A glutamate on a β-strand was the most distinctive residue of this site, sitting against the antibody's CDR-H2 loop, with a lysine- and arginine-bearing helix nearby. The target was a peptidase A2 domain-containing protein from the Microgenomates group, and the binder was an antibody Fv.

Target sequence: MIYLSGNHPFLRLKINLPKDRWKTIECLIDTGFSGGVSLPQKFRKYFFEDKFVETRFALADGSEIITDATYTKVEYNRKLKDVTIVFIGNSGCLVGVEFLNHMKFCFDFEERKVSLE

Starting design: VH: DVQLQESGPSLVKPSQTLSLTCSVTGDSNRNGYWSWIRKFPGNRLEYMGYVSSLGYTEYNPSLKSRISITRDTSKNQYYLDLNSVTTEDTATYYCANLRRGYWGQGTLVTVSA VL: DIVLTQSPATLSVTPGNSVSLSCRASQSIDEVLHWYQQKSHESPRLLIKYADARASGIPSRFRGRGRGTRFRLSINSVETEDFGMYFCQQNSKQPWTFGGGTKLEIK

Predicted structure:
């Protein structure tokens, strides 16, 4: 499900956790985020630390951070996508360009409507 | 399984450099944050700093001017250099990967004239 | 630096009884707090990660809880192998820091 909260587009999607568990997460759609999904650091407890890969990640302000990444599947609208997971920030989940690839995202600011197909 | 082993001198004179090696086996070039931690007499633990798999370092500010953590990925080894030691640097030194929960056995280093 | 204050410094208990150890942070660390056990002449052993998740192989009698600045480690029905030092540790902000420890000893 895609929706607006205030002036920002949000996406409700399911993320696959180890042992084939699925958790619903609500993510800000952030076209300035080049990755797949960003989760708060506390979500690391659900994943296997031995599977993490250290990676460089560019932020919108041009700075780089070094962070751990892992891979899993997400489900939106009955479709599965493989995504890169990073653990940035303390407050919320993000979806980025890697996830949006091959989809049509529209935000009509005049009509206050948002869609993702 | 992954094993970490510290090695180096057990006695260092004041004003010298303390140099230790962490050898990692069973985990060829795994990613993560390879850290040095020391335990003082009286059971106080101090995080000293890390070197990452990409070669980035971050040091405890209390040690910043004296500490260097380096690596040799071809040997799977991580090195601690602590300059200008005093008797207050006497401690048991551990190498560890704190996020993955791996610790070495620790090595006692005494700084004494 | 984030200071972790553990209490009590020493906790004496008869095996079979339950105990609770405290760790207080000087500022919020959300849930990014871990608990270690260290017995004499051994390396620290990770017990609890991210406030409440038991590490692999850790018995269910060990339970963690907390968020923000106040954290607890509970040991239900203490066994003789549980005696030793317990440390909390935070990875929320550099430098990463440890608490001063609680010694769990036989009464």
């Amino acid at each position: 499900m895609i929706y607006l909260s205030g002036n920002h587009p949000f996406l409700r999607l399911k993320i696959n956790l180890p042992k084939d568990r699925w958790k619903t997460i609500e993510c800000l759609i952030d076209t300035g985020f080049s990755g797949g999904v960003s989760l708060p650091q506390k979500f690391r407890k659900y994943f296997f630390e031995d599977k993490f890969v250290e990676t460089r990640f560019a932020l919108a302000d041009g700075s780089e951070i070094i962070t751990d990444a892992t891979y899993t599947k997400v489900e939106y609208n009955r479709k599965l996508k493989d995504v890169t997971i990073v653990f940035i920030g303390n407050s919320g989940c993000l979806v980025g360009v890697e996830f949006l690839n091959h989809m049509k995202f529209c935000f009509d600011f005049e009509e206050r409507k948002v869609s993702l197909e | 399984d992954v094993q970490l082993q510290e090695s180096g001198p057990s006695l260092v004179k004041p004003s010298q450099t303390l140099s230790l090696t962490c050898s990692v086996t069973g985990d060829s070039n795994r990613n993560g944050y390879w850290s040095w931690i020391r335990k003082f007499p009286g059971n106080r633990l101090e995080y000293m700093g890390y070197v990452s798999s990409l070669g980035y370092t971050e040091y405890n500010p209390s040690l910043k001017s004296r500490i260097s953590i380096t690596r040799d990925t071809s040997k799977n080894q991580y090195y601690l250099d602590l300059n200008s030691v005093t008797t207050e640097d006497t401690a048991t030194y551990y190498c560890a990967n704190l996020r993955r929960g791996y610790w070495g056995q620790g090595t006692l280093v005494t700084v004494s004239a | 630096d984030i200071v972790l204050t553990q209490s009590p410094a020493t906790l004496s208990v008869t095996p079979g009884n339950s105990v609770s150890l405290s760790c207080r942070a000087s500022q919020s660390i959300d849930e990014v707090l871990h608990w270690y056990q260290q017995k004499s002449h051994e390396s620290p052993r990770l017990l609890i990660k991210y406030a409440d998740a038991r590490a692999s192989g850790i018995p269910s009698r060990f339970r963690g809880r907390g968020r923000g600045t106040r954290f607890r480690l509970s040991i239900n029905s203490v066994e003789t192998e549980d005696f030793g030092m317990y440390f909390c540790q935070q990875n929320s902000k550099q430098p990463w820091t440890f608490g001063g420890g609680t010694k769990l000893e036989i009464k």

All structures and binding outcomes here were computed rather than measured, so they may be mistaken. Numbering is sequential along each chain, not by an antibody scheme. Binder residues are marked VH or VL, and unmarked residues are the target's. The reference means the best design at that point, initially the starting one.

The VH Ser52Leu + Arg99Lys variant, modelled with the target, was seemingly a far weaker binder. In the reference, VH Ser52 hydrogen-bonded to that strand glutamate, Glu54, while VH Arg99 lay against Arg44 despite their shared positive charge. The variant could not be placed reliably, so neither mutation could be singled out.

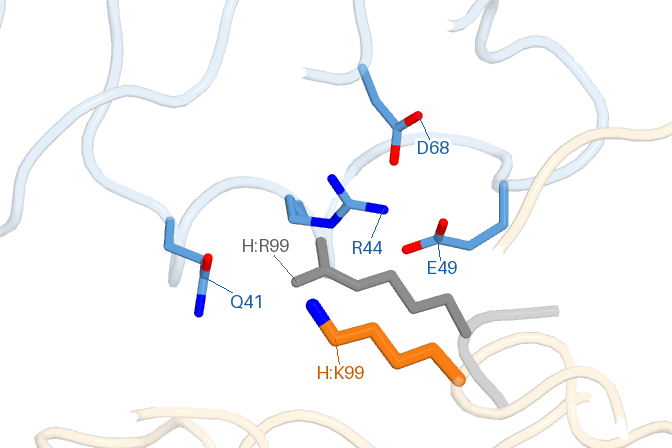
VH Arg99Lys is overlaid on the reference pose near target Arg44 and Glu49, with the old side chain gray, the new one orange and target residues blue. Each close-up shows one of several predicted models, with close polar atoms joined by dashes; only those that persist from model to model count as bonds in the text.

Versus the reference, VL Tyr50Asp + Ala53Gln was predicted to be much the weaker binder. VL Tyr50 in CDR-L2 had covered Gln41, Arg44 and Lys45 on the helix and hydrogen-bonded to Arg44, while VL Ala53 touched Lys45. No dependable pose emerged, but an aspartate's favorable charge may have been a poor substitute for a broad ring.

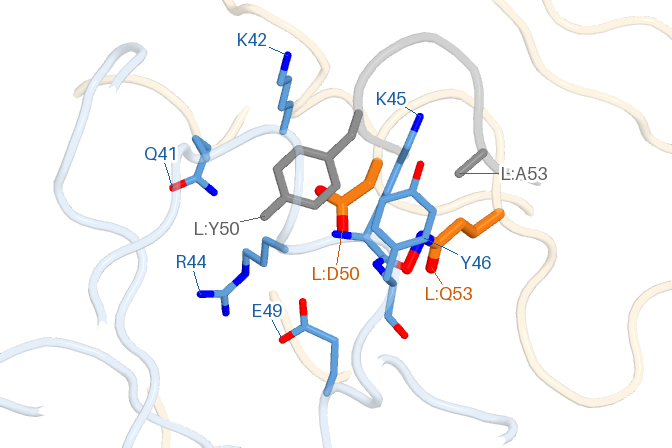
VL Tyr50Asp + Ala53Gln is shown beside target Gln41, Arg44 and Lys45.

VH Arg30Asn + Tyr56Trp + Arg99Asn seemed to strongly disfavor complex formation in the model. VH Arg30 had no steady partner, VH Tyr56 had hydrogen-bonded to Arg56 and rested on Ile66, and VH Arg99 had met Arg44. The bulkier tryptophan may have fitted poorly, although the new contacts were unresolved.

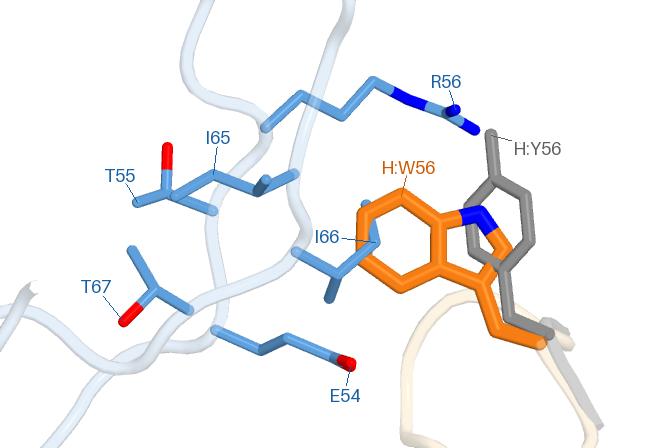
VH Tyr56Trp is overlaid on the reference pose near target Arg56 and Ile66.

With VH Ser53Leu + VL Tyr50Trp, the Fv was expected to bind far more loosely. VH Ser53 had hydrogen-bonded to Glu54 through both backbone and side chain, and leucine lacks the hydroxyl. Tryptophan meanwhile enlarged the ring facing the helix. Either could have mattered, as the complex had no clear geometry.

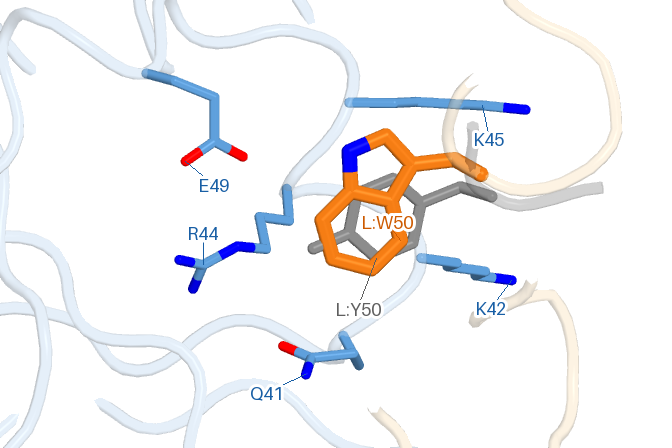
VL Tyr50Trp is shown with target Gln41, Arg44 and Lys45.

The modelled VH Gly32Tyr + VL Lys49Glu variant appeared to be a much weaker binder. VH Gly32 had only grazed Glu54, and VL Lys49 in the framework made no lasting contact. With the variant's placement uncertain, the contacts did not explain the loss.

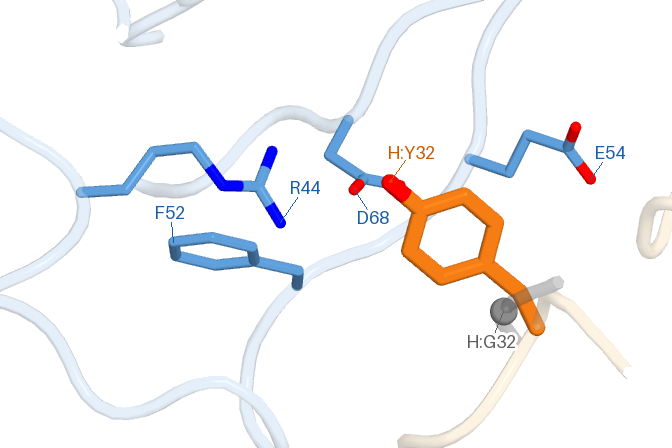
VH Gly32Tyr is overlaid on the reference pose near target Phe52, Glu54 and Asp68.

Against the reference, VH Arg30Tyr + VH Ser52Asp + VL Tyr50His was computed to be the weaker binder by far. It put a negative charge where serine had bonded to Glu54, inviting repulsion, and shrank the ring against the helix. Both explanations remained inferences, since no trustworthy pose was found.

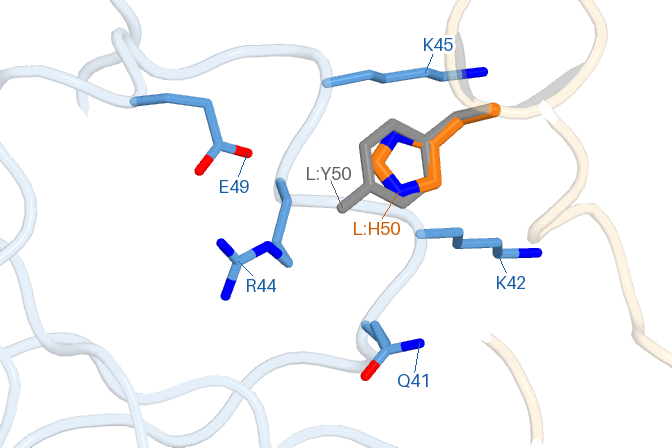
VL Tyr50His is overlaid on the reference pose beside target Gln41, Arg44 and Lys45.

VH Arg30His + Arg100Tyr was predicted to heavily disfavor complex formation. VH Arg100 in CDR-H3 had formed a salt bridge with Asp50, which neutral tyrosine cannot reproduce. That loss plausibly contributed, though the variant's own contacts could not be read.

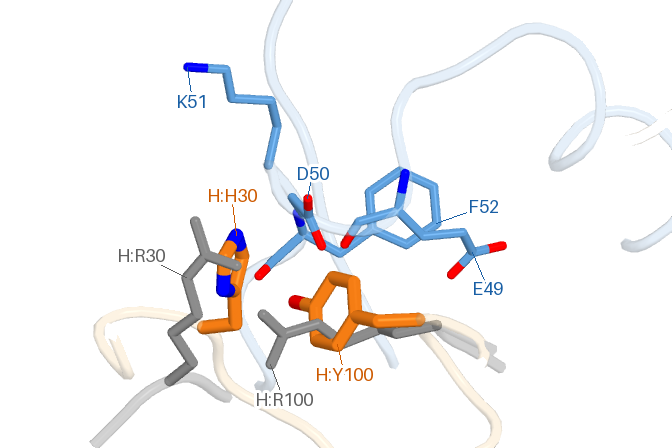
VH Arg30His + Arg100Tyr is overlaid on the reference pose near target Asp50 and Phe52.

As for VH Leu54Asp + Tyr56Met, the model had it binding much more loosely. VH Leu54 had lain against Glu54 and Thr55, with a backbone hydrogen bond to Glu54. Aspartate there probably set acid against acid, while methionine gave up the tyrosine's bond to Arg56. No convincing pose resulted, and the starting design remained the reference.

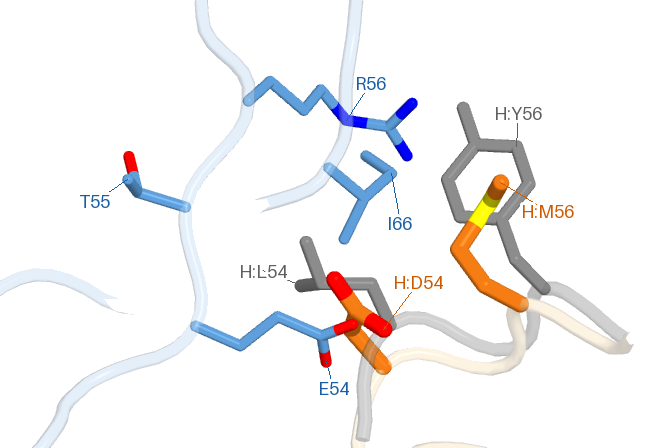
VH Leu54Asp + Tyr56Met is overlaid on the reference pose by target Glu54, Thr55, Arg56 and Ile66.

The VH Asn31Ser + Arg99Tyr variant, modelled in complex, was seemingly a stronger binder and became the reference. VH Asn31 had merely brushed Phe52, Val53 and Glu54, whereas serine hydrogen-bonded to Asp68. VH Tyr99 kept the packing against Arg44 without the positive charge, presumably relieving repulsion, though the two effects could not be separated. Elsewhere, VH Tyr33 gained contact with Asp68 and VL Ser92 a backbone hydrogen bond to Gln41. VH Tyr56 lost its packing against Arg56, and VL Tyr50 its hydrogen bond to Arg44.

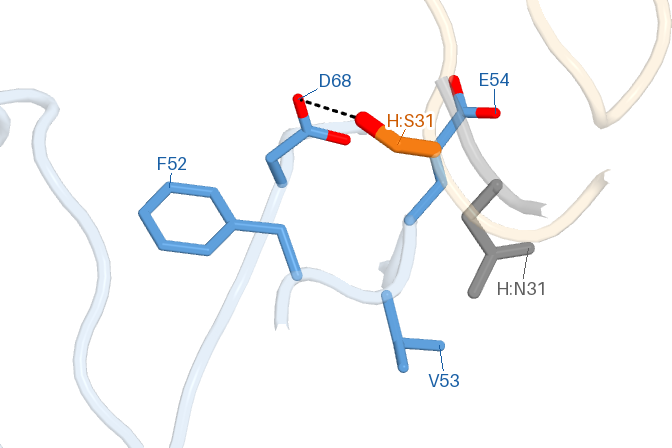
VH Asn31Ser is shown with target Phe52, Val53, Glu54 and Asp68.

Versus this new reference, VL Glu31Asp + Asn91Tyr was predicted to be a far weaker binder. VL Glu31 had formed salt bridges with Lys42 and Lys45, and VL Asn91 had scarcely reached Gln41. The shorter acid may have fallen short, or the tyrosine may have crowded its neighbors, but there was no reliable structure to decide.

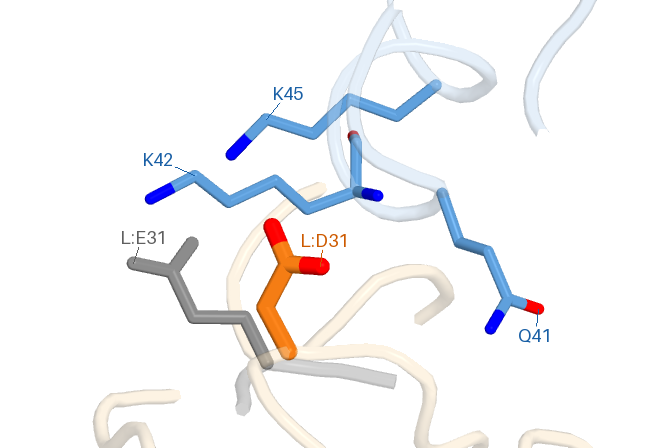
VL Glu31Asp is overlaid on the reference pose near target Lys42 and Lys45.

VL Val32Gln + Asp52Met seemed to sharply disfavor the modelled complex. VL Val32 had rested against Gln41, and VL Asp52 had paired with Lys45. The new arrangement was uncertain, but removing an acid from beside this basic helix was a likely cost.

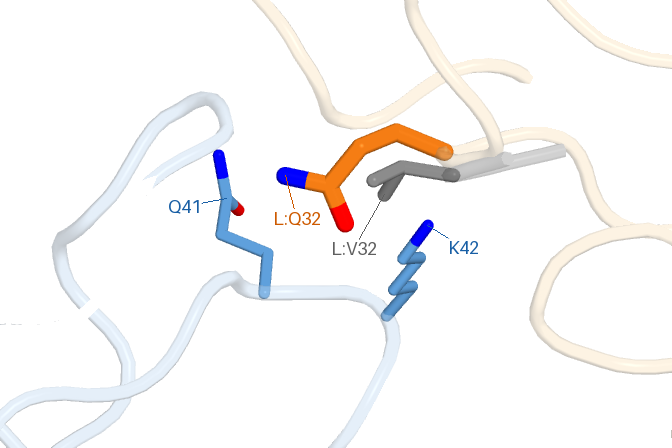
VL Val32Gln is overlaid on the reference pose near target Gln41 and Lys42.

With VL Asp30Glu + Asn91Thr, the Fv was expected to bind more loosely. VL Asp30 had lightly touched Lys42 and Asn90, and glutamate settled against Asn90. VL Thr91 stayed as marginal to Gln41 as the asparagine had been, and VH Ser31 gained a hydrogen bond to the Phe52 backbone. These contacts did not account for the decline.

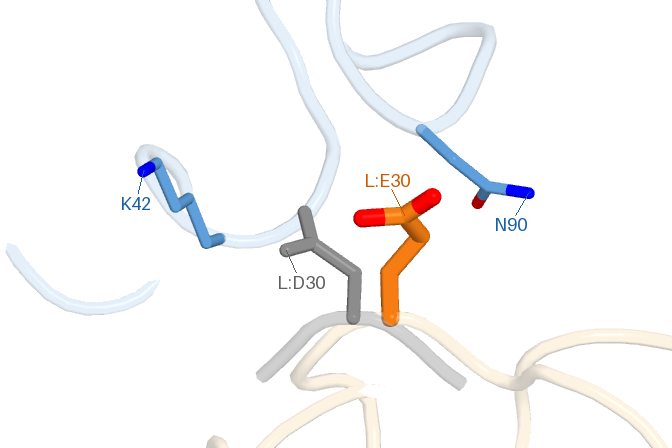
VL Asp30Glu is shown with target Lys42 and Asn90.

The modelled VL Asn91Met + Ser92Phe variant appeared to be a stronger binder, and both CDR-L3 mutations were carried forward. VL Phe92 kept the backbone hydrogen bond to Gln41 and added packing against Asn90, while VL Met91 still only skimmed Gln41. VL Asp30 gained a salt bridge with Lys42, and VL Ala53 lost touch with Lys45. The added ring surface and charge pair plausibly helped, though methionine could have contributed indirectly.

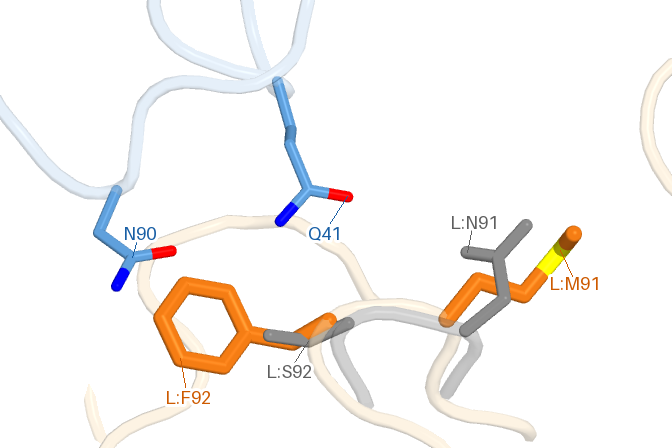
VL Asn91Met + Ser92Phe is shown with target Gln41 and Asn90.

Against that reference, VH Gly32Ser + VH Tyr33Phe + VL Tyr50Arg was computed to be much the weaker binder. By then VH Gly32 made a backbone hydrogen bond to Asp68, VH Tyr33 leaned on the same residue, and VL Tyr50 spanned Lys42, Arg44 and Lys45. An arginine among those positive charges was probably repelled, although no firm pose was available to show it.

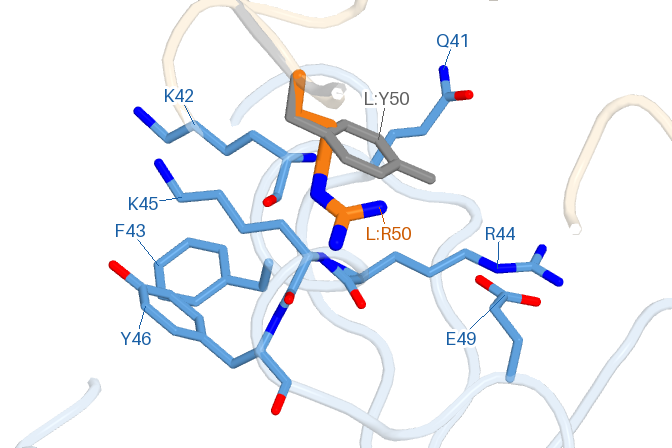
VL Tyr50Arg is overlaid on the reference pose among target Lys42, Arg44 and Lys45.

VH Ser52Leu + Ser53Asn + Tyr56Lys was predicted to favor complex formation and became the reference. VH Leu52 traded serine's hydrogen bond for packing against Glu54 and Ile66. VH Asn53 kept the backbone bond to Glu54 and added packing, while VH Lys56 touched Ile66 as tyrosine had. VL Val32 gained contact with Gln41, and VH Gly32 lost its bond to Asp68. Closer packing around Glu54 may have outweighed the lost bonds. The same leucine had fared badly alongside VH Arg99Lys, suggesting that its partner mutation or the background mattered there.

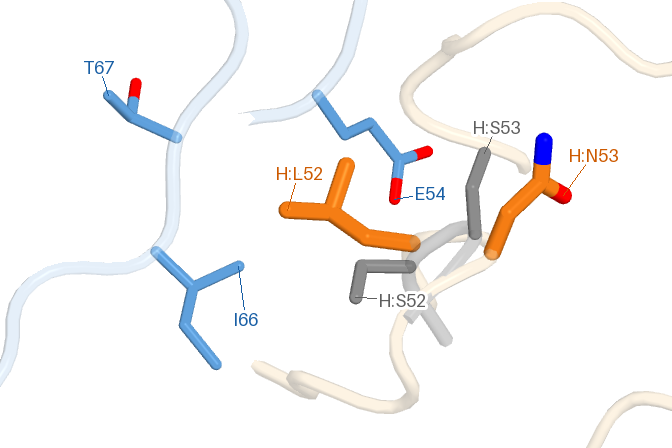
VH Ser52Leu + Ser53Asn is shown with target Glu54, Ile66 and Thr67.

As for VH Tyr99Arg + VL Tyr50Asn, the model had it binding far more loosely. VH Tyr99 had lain against Arg44 and Glu49, and VL Tyr50 against Lys42, Arg44 and Lys45. The variant had no settled pose, perhaps because it removed both rings from Arg44 and returned a like charge beside it.

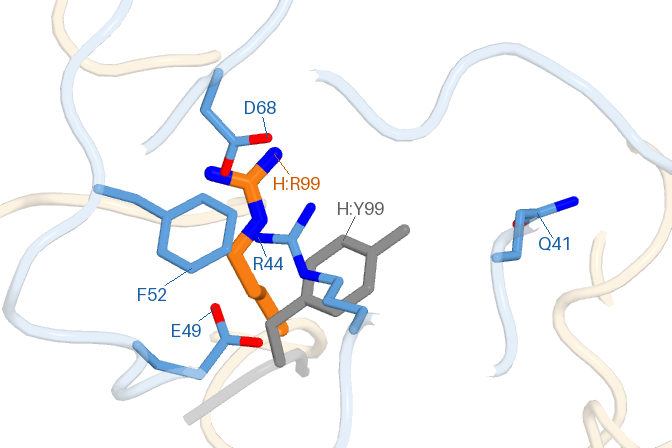
VH Tyr99Arg is overlaid on the reference pose near target Arg44 and Glu49.

The best design overall combined VH Asn31Ser + Ser52Leu + Ser53Asn + Tyr56Lys + Arg99Tyr with VL Asn91Met + Ser92Phe. It was predicted to bind far better than the start, with moderate confidence in its interface.

Final design: VH: DVQLQESGPSLVKPSQTLSLTCSVTGDSNRSGYWSWIRKFPGNRLEYMGYVLNLGKTEYNPSLKSRISITRDTSKNQYYLDLNSVTTEDTATYYCANLYRGYWGQGTLVTVSA VL: DIVLTQSPATLSVTPGNSVSLSCRASQSIDEVLHWYQQKSHESPRLLIKYADARASGIPSRFRGRGRGTRFRLSINSVETEDFGMYFCQQMFKQPWTFGGGTKLEIK

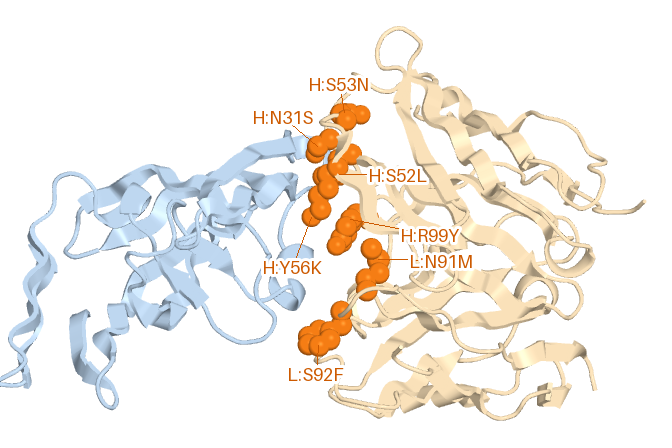
The whole final complex is shown with the target pale blue, the binder pale orange and the mutated side chains as orange spheres.

At the basic helix, the predictions favored acids at VL 30, 31 and 52 facing Lys42 and Lys45, and tyrosines at VL 50 and VH 99 against Arg44. Nearby, they favored an aromatic VL 92 that reached Asn90 while keeping its backbone bond to Gln41. Along the strands, they favored backbone hydrogen bonds from VH 53 and 54 to Glu54, leucines at VH 52 and 54 against Glu54 and Ile66, a small polar VH 31, and VH Tyr33 bonding to Thr67 and touching Asp68. They went against variants that put acids beside Glu54, added positive charge near Arg44, shortened or removed the acids paired with Lys45, or replaced VL Tyr50. Every variant carried several mutations, so these preferences were inferred from combinations and not established one residue at a time.